# Designing a minibinder for a streptococcal ASCH domain

The target is an ASCH domain-containing protein from Streptococcus.

Target sequence: MSSVMSFWPSVYDRIKRGEKNIEFRRVFPKENRFAYMYVTKPVKAIKGIIYFGEKHTLSELKVIYKNNPNMLAQIENNPDSYRFGVDIIGFKEIEPITLEELRKNIPDFVALQSYLLLENNPLLADFIKKRG

Starting binder sequence: NKEAKKAMKELKKLIKELKKSKGSSRKKIMKIIKKIRKAIKKLAKASKKLRKEAKRYSSEVKDILDDMGDLEVEAQSLTDDFIEKLGNDSDLN

A model of the two together, with the target as the first chain:
């Protein structure tokens, strides 16, 4: 039902300021209304929640960016990078959960992947709920 | 570990090159981005290989995998920012 997704610090800040309206991902879970935001180095922590609205297919993305030929070319040339775009409809900060704290409670946790499904990671889901 | 560190070093070099290209022509920026995309694929492949070959994740392996993941996100986000700017920002010149 929810996930943890990785964000570069400047992208996190743009979302926090309301300056980013669509999040692009190669893979997007079918019923993912929100995700916990893991912010990469130097932050290395889960510190936010992003709320999602409408999910756009590749065809819909081409309409959205119809007046942006460089973006259209990028979409057509990198389908794995832009398979889905999802509207960002909300944002909330939470008390940060550092990578060090995560690893103490989930020893094999590695923040390499761009997202994790919490339904497949019950220890992580329980830990985040208790902290958050 | 050696292959992973090499892939990271190559990608870091290209990221620096992209940052230095601010204000350059669209053609030059897109050329660097194409190289970065190839380097991201190499990094992802090295990361997958390291995960399979590491039967247990030592502290060093965990740190390398974390750094590879963070770098991949940085590279993807930075290239997306440059592409968005080229399409929506006439002020580059």
């Amino acid at each position: 039902m929810s996930s943890v997704m990785s964000f570069w610090p400047s992208v996190y800040d743009r979302i926090k300021r309301g300056e980013k309206n669509i999040e692009f991902r190669r893979v997007f879970p079918k019923e993912n209304r929100f995700a916990y935001m893991y912010v990469t180095k130097p932050v290395k922590a889960i510190k936010g929640i992003i709320y999602f609205g409408e999910k756009h297919t590749l065809s819909e993305l081409k309409v959205i960016y119809k007046n942006n030929p460089n973006m259209l070319a990028q979409i057509e040339n990198n389908p794995d990078s832009y398979r889905f775009g999802v509207d960002i409809i909300g944002f909330k900060e939470i008390e940060p959960i550092t990578l060090e704290e995560l690893r103490k409670n989930i020893p094999d946790f590695v923040a390499l992947q761009s997202y994790l499904l919490l339904e497949n990671n019950p220890l992580l889901a329980d830990f985040i709920k208790k902290r958050g | 570990n050696k292959e992973a560190k090499k892939a990271m070093k190559e990608l870091k070099k290209l990221i620096k090159e992209l940052k230095k290209s601010k204000g350059s022509s669209r053609k030059k920026i897109m050329k660097i981005i194409k190289k970065i995309r190839k380097a991201i694929k190499k990094l992802a492949k090295a990361s997958k290989k390291l995960r399979k070959e590491a039967k247990r994740y030592s502290s060093e392996v965990k740190d390398i995998l974390d750094d590879m993941g963070d770098l991949e996100v940085e590279a993807q986000s930075l290239t997306d920012d440059f592409i968005e700017k080229l399409g929506n920002d006439s002020d580059l010149n």

All structures and binding effects described here are computed, not measured.

## 1. Leu65→Phe

Leu65→Phe gives a large predicted loss. Leu65, on the binder's third helix, rests against Val110 in a target loop. With phenylalanine, the complex cannot be modelled reliably, which suggests that hydrophobicity is not enough and shape matters here.

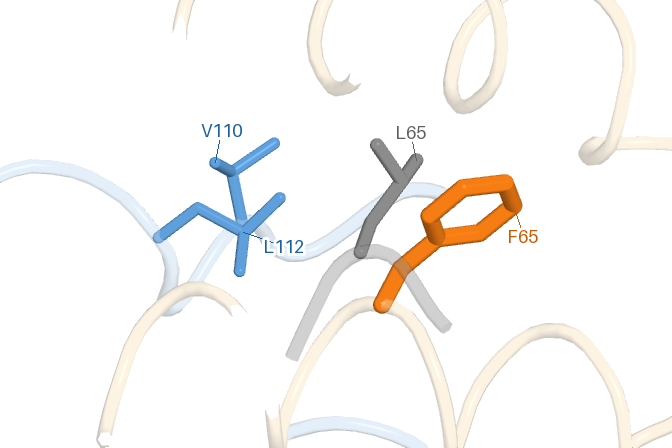
Leu65→Phe near target Val110 and Leu112, with the old side chain gray, the new one orange and target residues blue. Dashes in these pictures mark polar contacts in a single prediction; the text follows the consensus of the predictions, so the two can differ.

## 2. Gly87→Met

Predicted binding is essentially unchanged by Gly87→Met, and the mutation is not kept. The third-helix glycine only grazes target Asn68 and Asn70, whereas methionine reaches Ala73. Other contacts form, but binder Tyr57 and Ile83 lose theirs, so the changes may cancel.

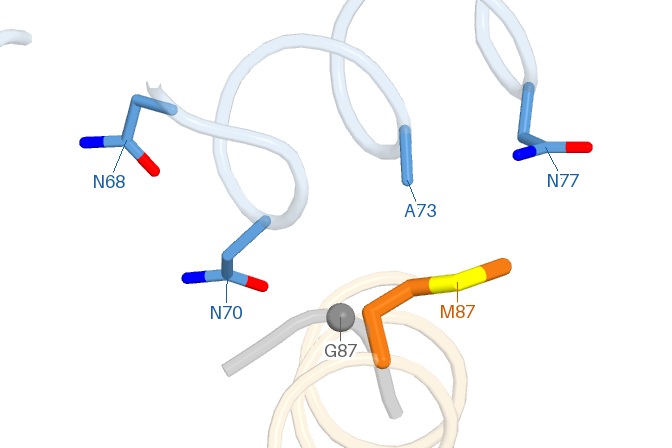
Gly87→Met with target Asn68, Asn70, Ala73 and Asn77.

## 3. Leu65→Met

Leu65→Met is computed to be strongly unfavorable, and leaves the binder's placement uncertain. Since both a ring and a flexible chain fare poorly, target Val110 seems to prefer leucine's compact, branched shape.

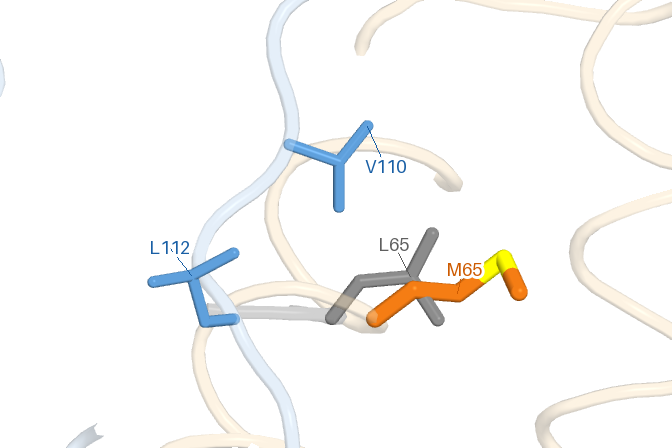
Leu65→Met beside target Val110 and Leu112.

## 4. Ile83→Arg/Leu86→Phe

Ile83→Arg/Leu86→Phe reduces predicted binding. In the parent sequence, these third-helix residues lie against target Gln74 and brush Asn70, respectively. The variant yields no dependable structure, and neither mutation can be singled out.

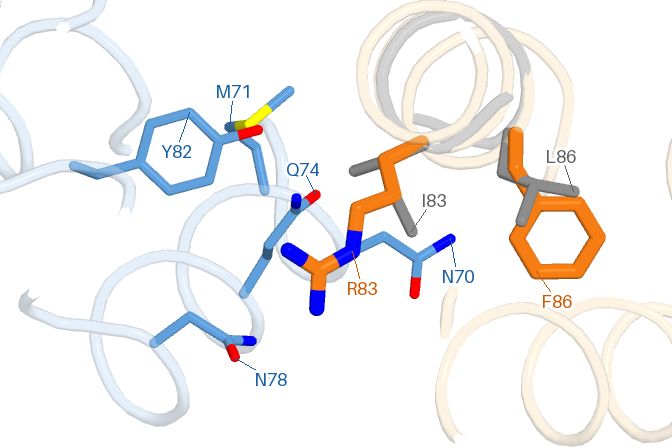
Ile83→Arg/Leu86→Phe laid onto the parent's pose, near target Asn70, Met71 and Gln74.

## 5. Asp66→Gln

Asp66→Gln brings a predicted gain and enters the parent sequence. On the third helix, aspartate touches target Leu99, forms a salt bridge with Arg103 and hydrogen-bonds to the Ala111 backbone. Glutamine gives up the salt bridge but keeps the rest, adds a hydrogen bond to Tyr38, and fits against Tyr38, Val110 and Ala111. Binder Asp63 takes over the pairing with Arg103. A longer, neutral amide probably suits this partly hydrophobic site while still satisfying its polar groups.

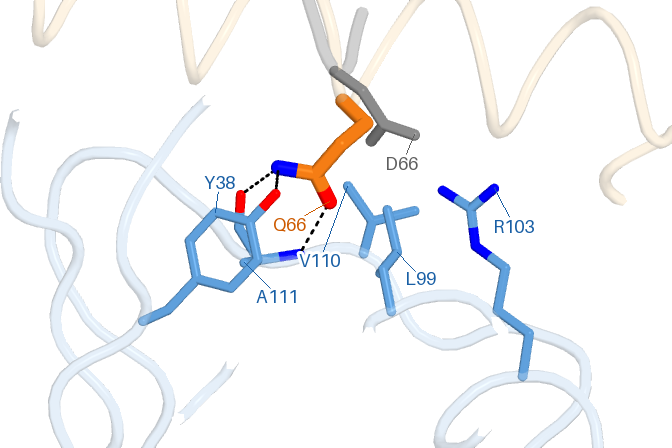
Asp66→Gln among target Tyr38, Leu99, Arg103, Val110 and Ala111.

## 6. Gln66→Met/Val73→Gln

With Gln66→Met/Val73→Gln, predicted binding is sharply reduced, and no reliable arrangement emerges. Methionine cannot reproduce glutamine's hydrogen bonds. Further along the helix, a larger polar residue replaces the valine nestled among target Ser6, Phe7, Trp8, Thr40 and Gln113. Either mutation could be responsible.

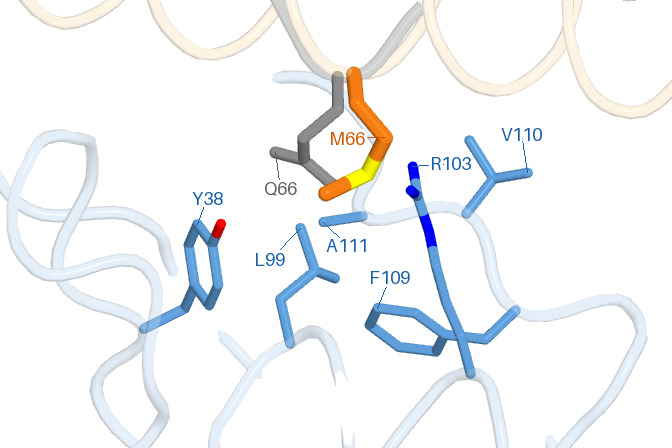
Gln66→Met with target Tyr38, Leu99, Arg103, Val110 and Ala111.

## 7. Ser77→Phe

A large predicted loss follows Ser77→Phe. This third-helix serine sits against target Trp8, and phenylalanine extends the contact to Phe7 and Val11. The added contacts do not explain the loss, though the site may favor a small, polar side chain.

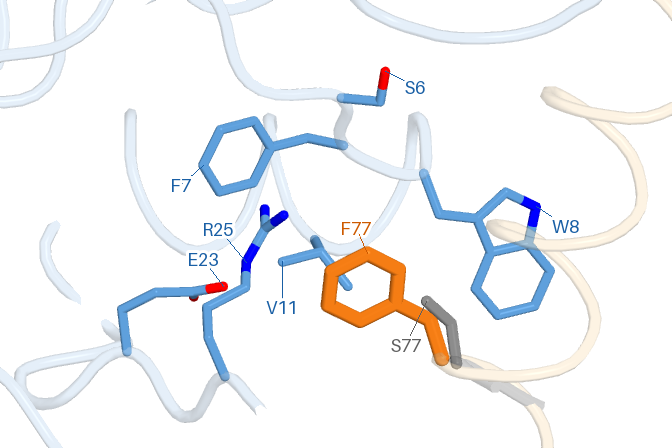
Ser77→Phe near target Phe7, Trp8 and Val11.

## 8. Arg51→Met/Ser77→Val

Arg51→Met/Ser77→Val is computed to be highly unfavorable. In the parent sequence, Arg51 on the second helix leans on target Leu112, and Ser77 meets Trp8. The variant's binding mode is unresolved. The result fits a preference for serine at 77, but the mutation at 51 could equally account for it.

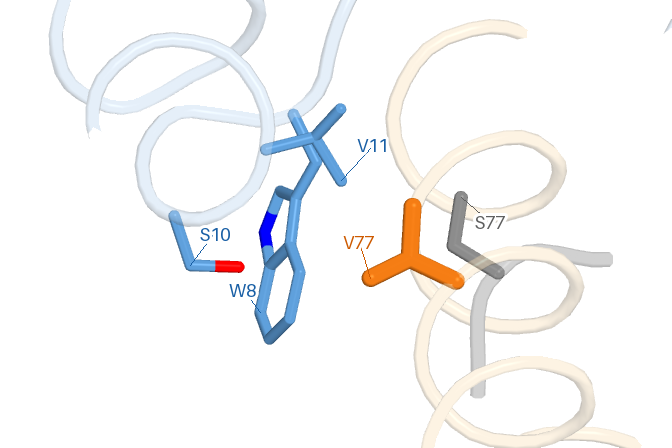
Ser77→Val beside target Trp8, Ser10 and Val11.

## 9. Lys62→Leu

Lys62→Leu improves predicted binding and is carried forward. The third-helix lysine hydrogen-bonds to the backbone of target Pro107 and touches Asp108 and Val110. Leucine loses that bond, but keeps both contacts and the bond from its own backbone to Arg103, against which it now also rests. Binder Asp70 gains a hydrogen bond to target Tyr38. Leucine's fit along the arginine, and the removal of a like charge beside it, may both help.

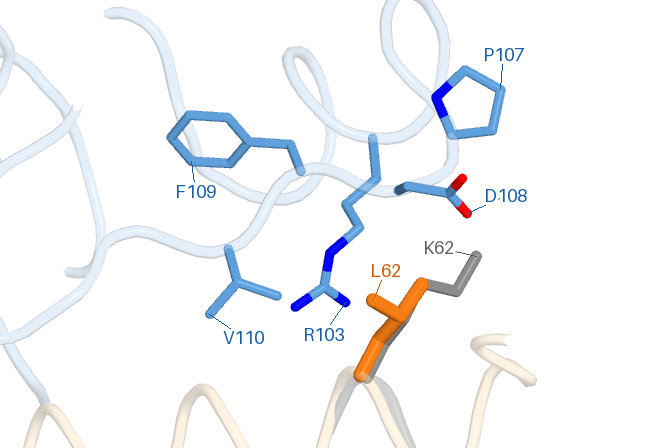
Lys62→Leu with target Arg103, Pro107, Asp108 and Val110.

## 10. Leu11→Ile

Leu11→Ile leaves predicted binding about the same and is not retained. Neither side chain at this first-helix position engages the target consistently, so the conservative swap has little to act on.

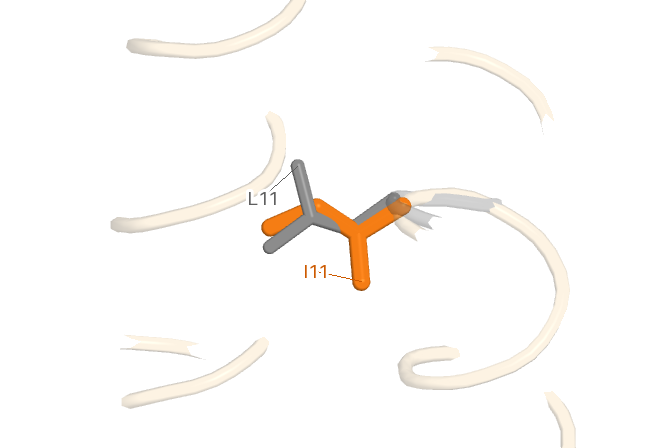
Leu11→Ile, with no target residue close enough to draw.

## 11. Arg37→Leu/Lys41→His

Predicted binding is greatly reduced by Arg37→Leu/Lys41→His, both on the binder's second helix. Arg37 hydrogen-bonds to target Asn78 and the Asn77 backbone, while binder Lys41 has no lasting target contact. Leucine cannot make those bonds and is the likelier cause, but the mutations are not separated and the variant's structure is uncertain.

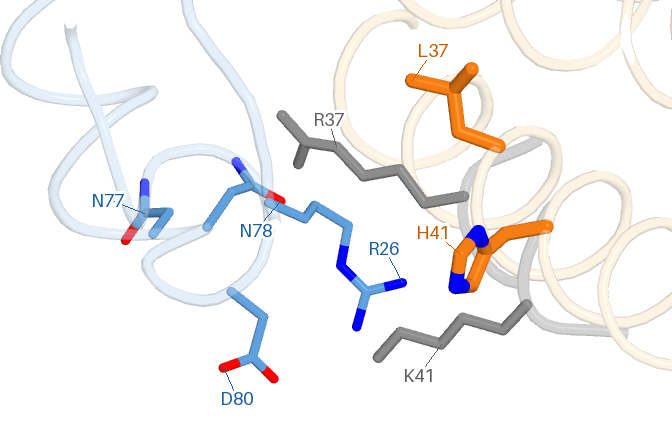
Arg37→Leu/Lys41→His near target Asn77, Asn78 and Asp80.

## 12. Asp63→Tyr/Leu78→Phe

Asp63→Tyr/Leu78→Phe, both on the third helix, produces a large predicted loss. Tyrosine only skims target Arg103, where aspartate forms a salt bridge. Phenylalanine meets target Trp8 as leucine does, and binder Gln66 loses contact with Val110. The broken salt bridge is a plausible cause, although Phe78 may contribute.

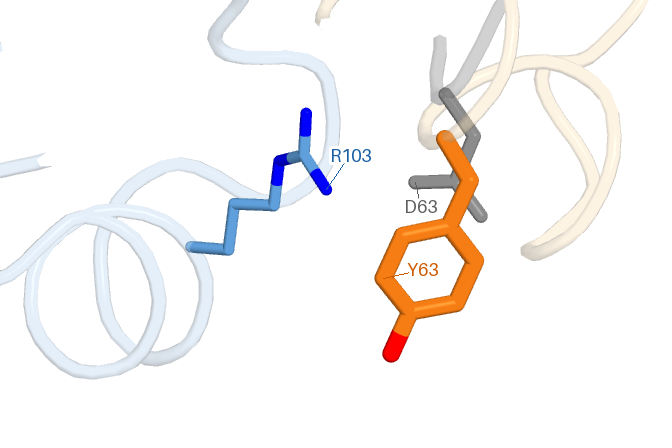
Asp63→Tyr beside target Arg103.

## 13. Gln66→Met

On its own, Gln66→Met is computed to be unfavorable. Methionine still touches target Tyr38, Leu99 and Ala111 and trades Val110 for Leu112, but the hydrogen bonds to Tyr38 and the Ala111 backbone disappear. The binder settles differently, with Arg37 changing partners and Leu62 losing its backbone bond to target Arg103. The amide's bonds thus appear to help hold the helix in place.

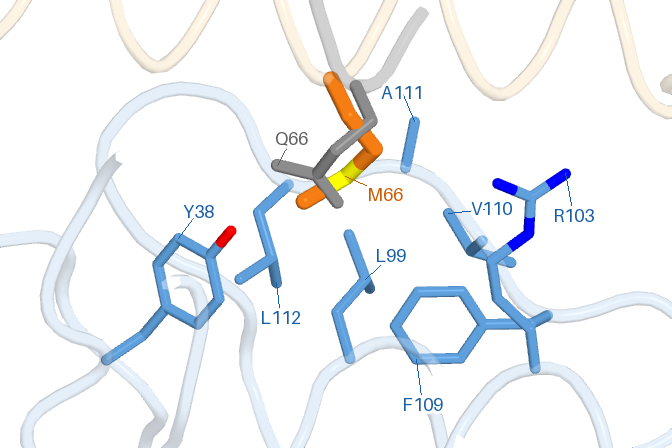
Gln66→Met among target Tyr38, Leu99, Val110, Ala111 and Leu112.

## 14. Glu74→Gly

Glu74→Gly reduces predicted binding by a wide margin. Glutamate lies against target Trp8, which glycine hardly reaches, and binder Gln66 and Asp70 both lose their hydrogen bonds to target Tyr38. Glycine may cost twice, by uncovering the tryptophan and by loosening the third helix.

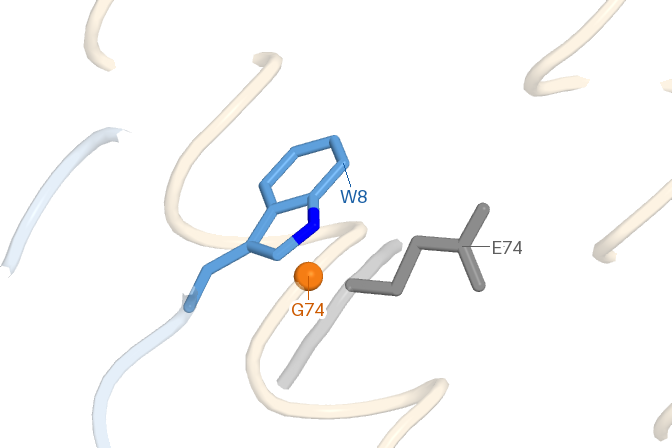
Glu74→Gly next to target Trp8.

## 15. Glu84→Asp/Leu86→Phe

Glu84→Asp/Leu86→Phe yields a predicted gain, and both mutations join the parent sequence. Glu84 has by now only marginal contact with target Arg14 and Asn70, and Leu86 has no persistent partner. Asp84 sits against Asn70 and hydrogen-bonds to it through the binder backbone, while Phe86 reaches Asn77. Together they seem to seat the end of the third helix more closely, though neither can take the credit alone. Phe86 is tolerated here, which casts suspicion on Arg83 in variant 4, albeit in a different parent.

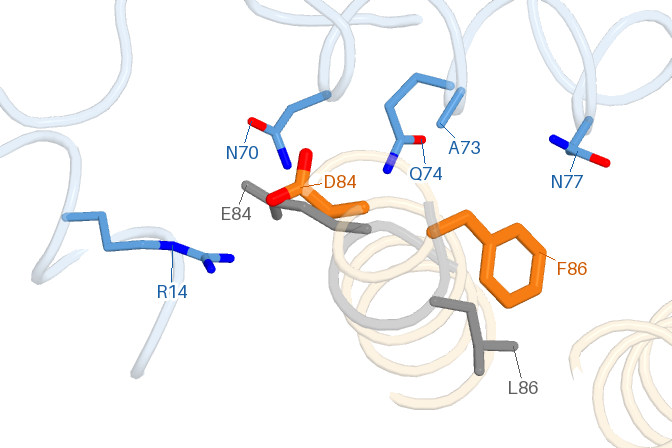
Glu84→Asp/Leu86→Phe with target Arg14, Asn70 and Asn77.

## 16. Leu62→Ile

Leu62→Ile results in a predicted loss and is not kept. Isoleucine still contacts target Arg103 and Asp108, but the backbone hydrogen bond to Arg103 is gone. Binder Tyr57 also releases target Asp108, and binder Asn88 loses its bond to Asn70. Branching next to the backbone may fit this helical position less well.

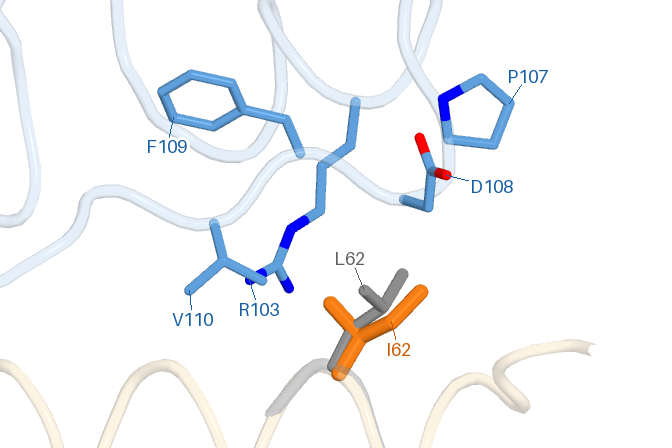
Leu62→Ile with target Arg103, Asp108 and Val110.

## The best design and what the predictions favor

Variant 15 is the best design, carrying Lys62→Leu/Asp66→Gln/Glu84→Asp/Leu86→Phe. Its predicted binding is greatly improved over the start, and its interface is modelled with confidence.

Final binder sequence: NKEAKKAMKELKKLIKELKKSKGSSRKKIMKIIKKIRKAIKKLAKASKKLRKEAKRYSSEVLDILQDMGDLEVEAQSLTDDFIDKFGNDSDLN

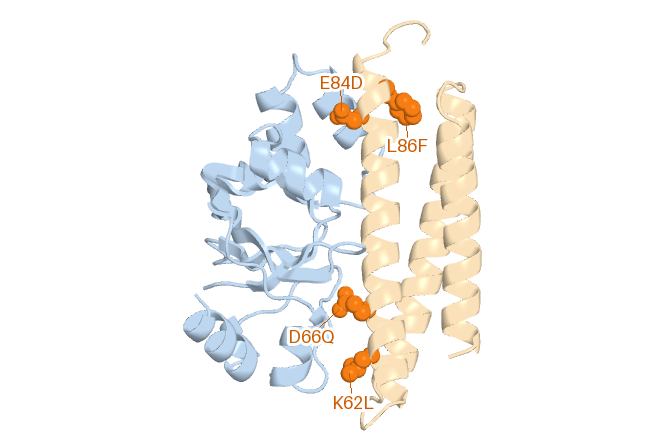
The final complex, with the target pale blue, the binder pale orange and side chains that differ from the start as orange spheres.

The binder's third helix carries most of the interface. Facing target Arg103 and the loop around Val110, the predictions favor leucine at both 62 and 65. At 66 they favor glutamine, whose amide can bond to target Tyr38 and the Ala111 backbone. An acid at 63, paired with target Arg103, also appears useful.

Around target Trp8, the favored binder residues are Glu74 and a small Ser77, with Val73 and Leu78 completing the contact. Binder Ile83, Asp84 and Phe86 meet the target helix running from Asn70 to Asn77, and Arg37 adds hydrogen bonds from the second helix. Support for the choices at 37, 63, 73, 78, 83, 84 and 86 comes only from paired mutations, so it is less firm.

The predictions argue against isoleucine at 62, phenylalanine or methionine at 65, methionine at 66, glycine at 74 and phenylalanine at 77. Overall, they favor closely matched shapes and preserved hydrogen bonds over added hydrophobic bulk.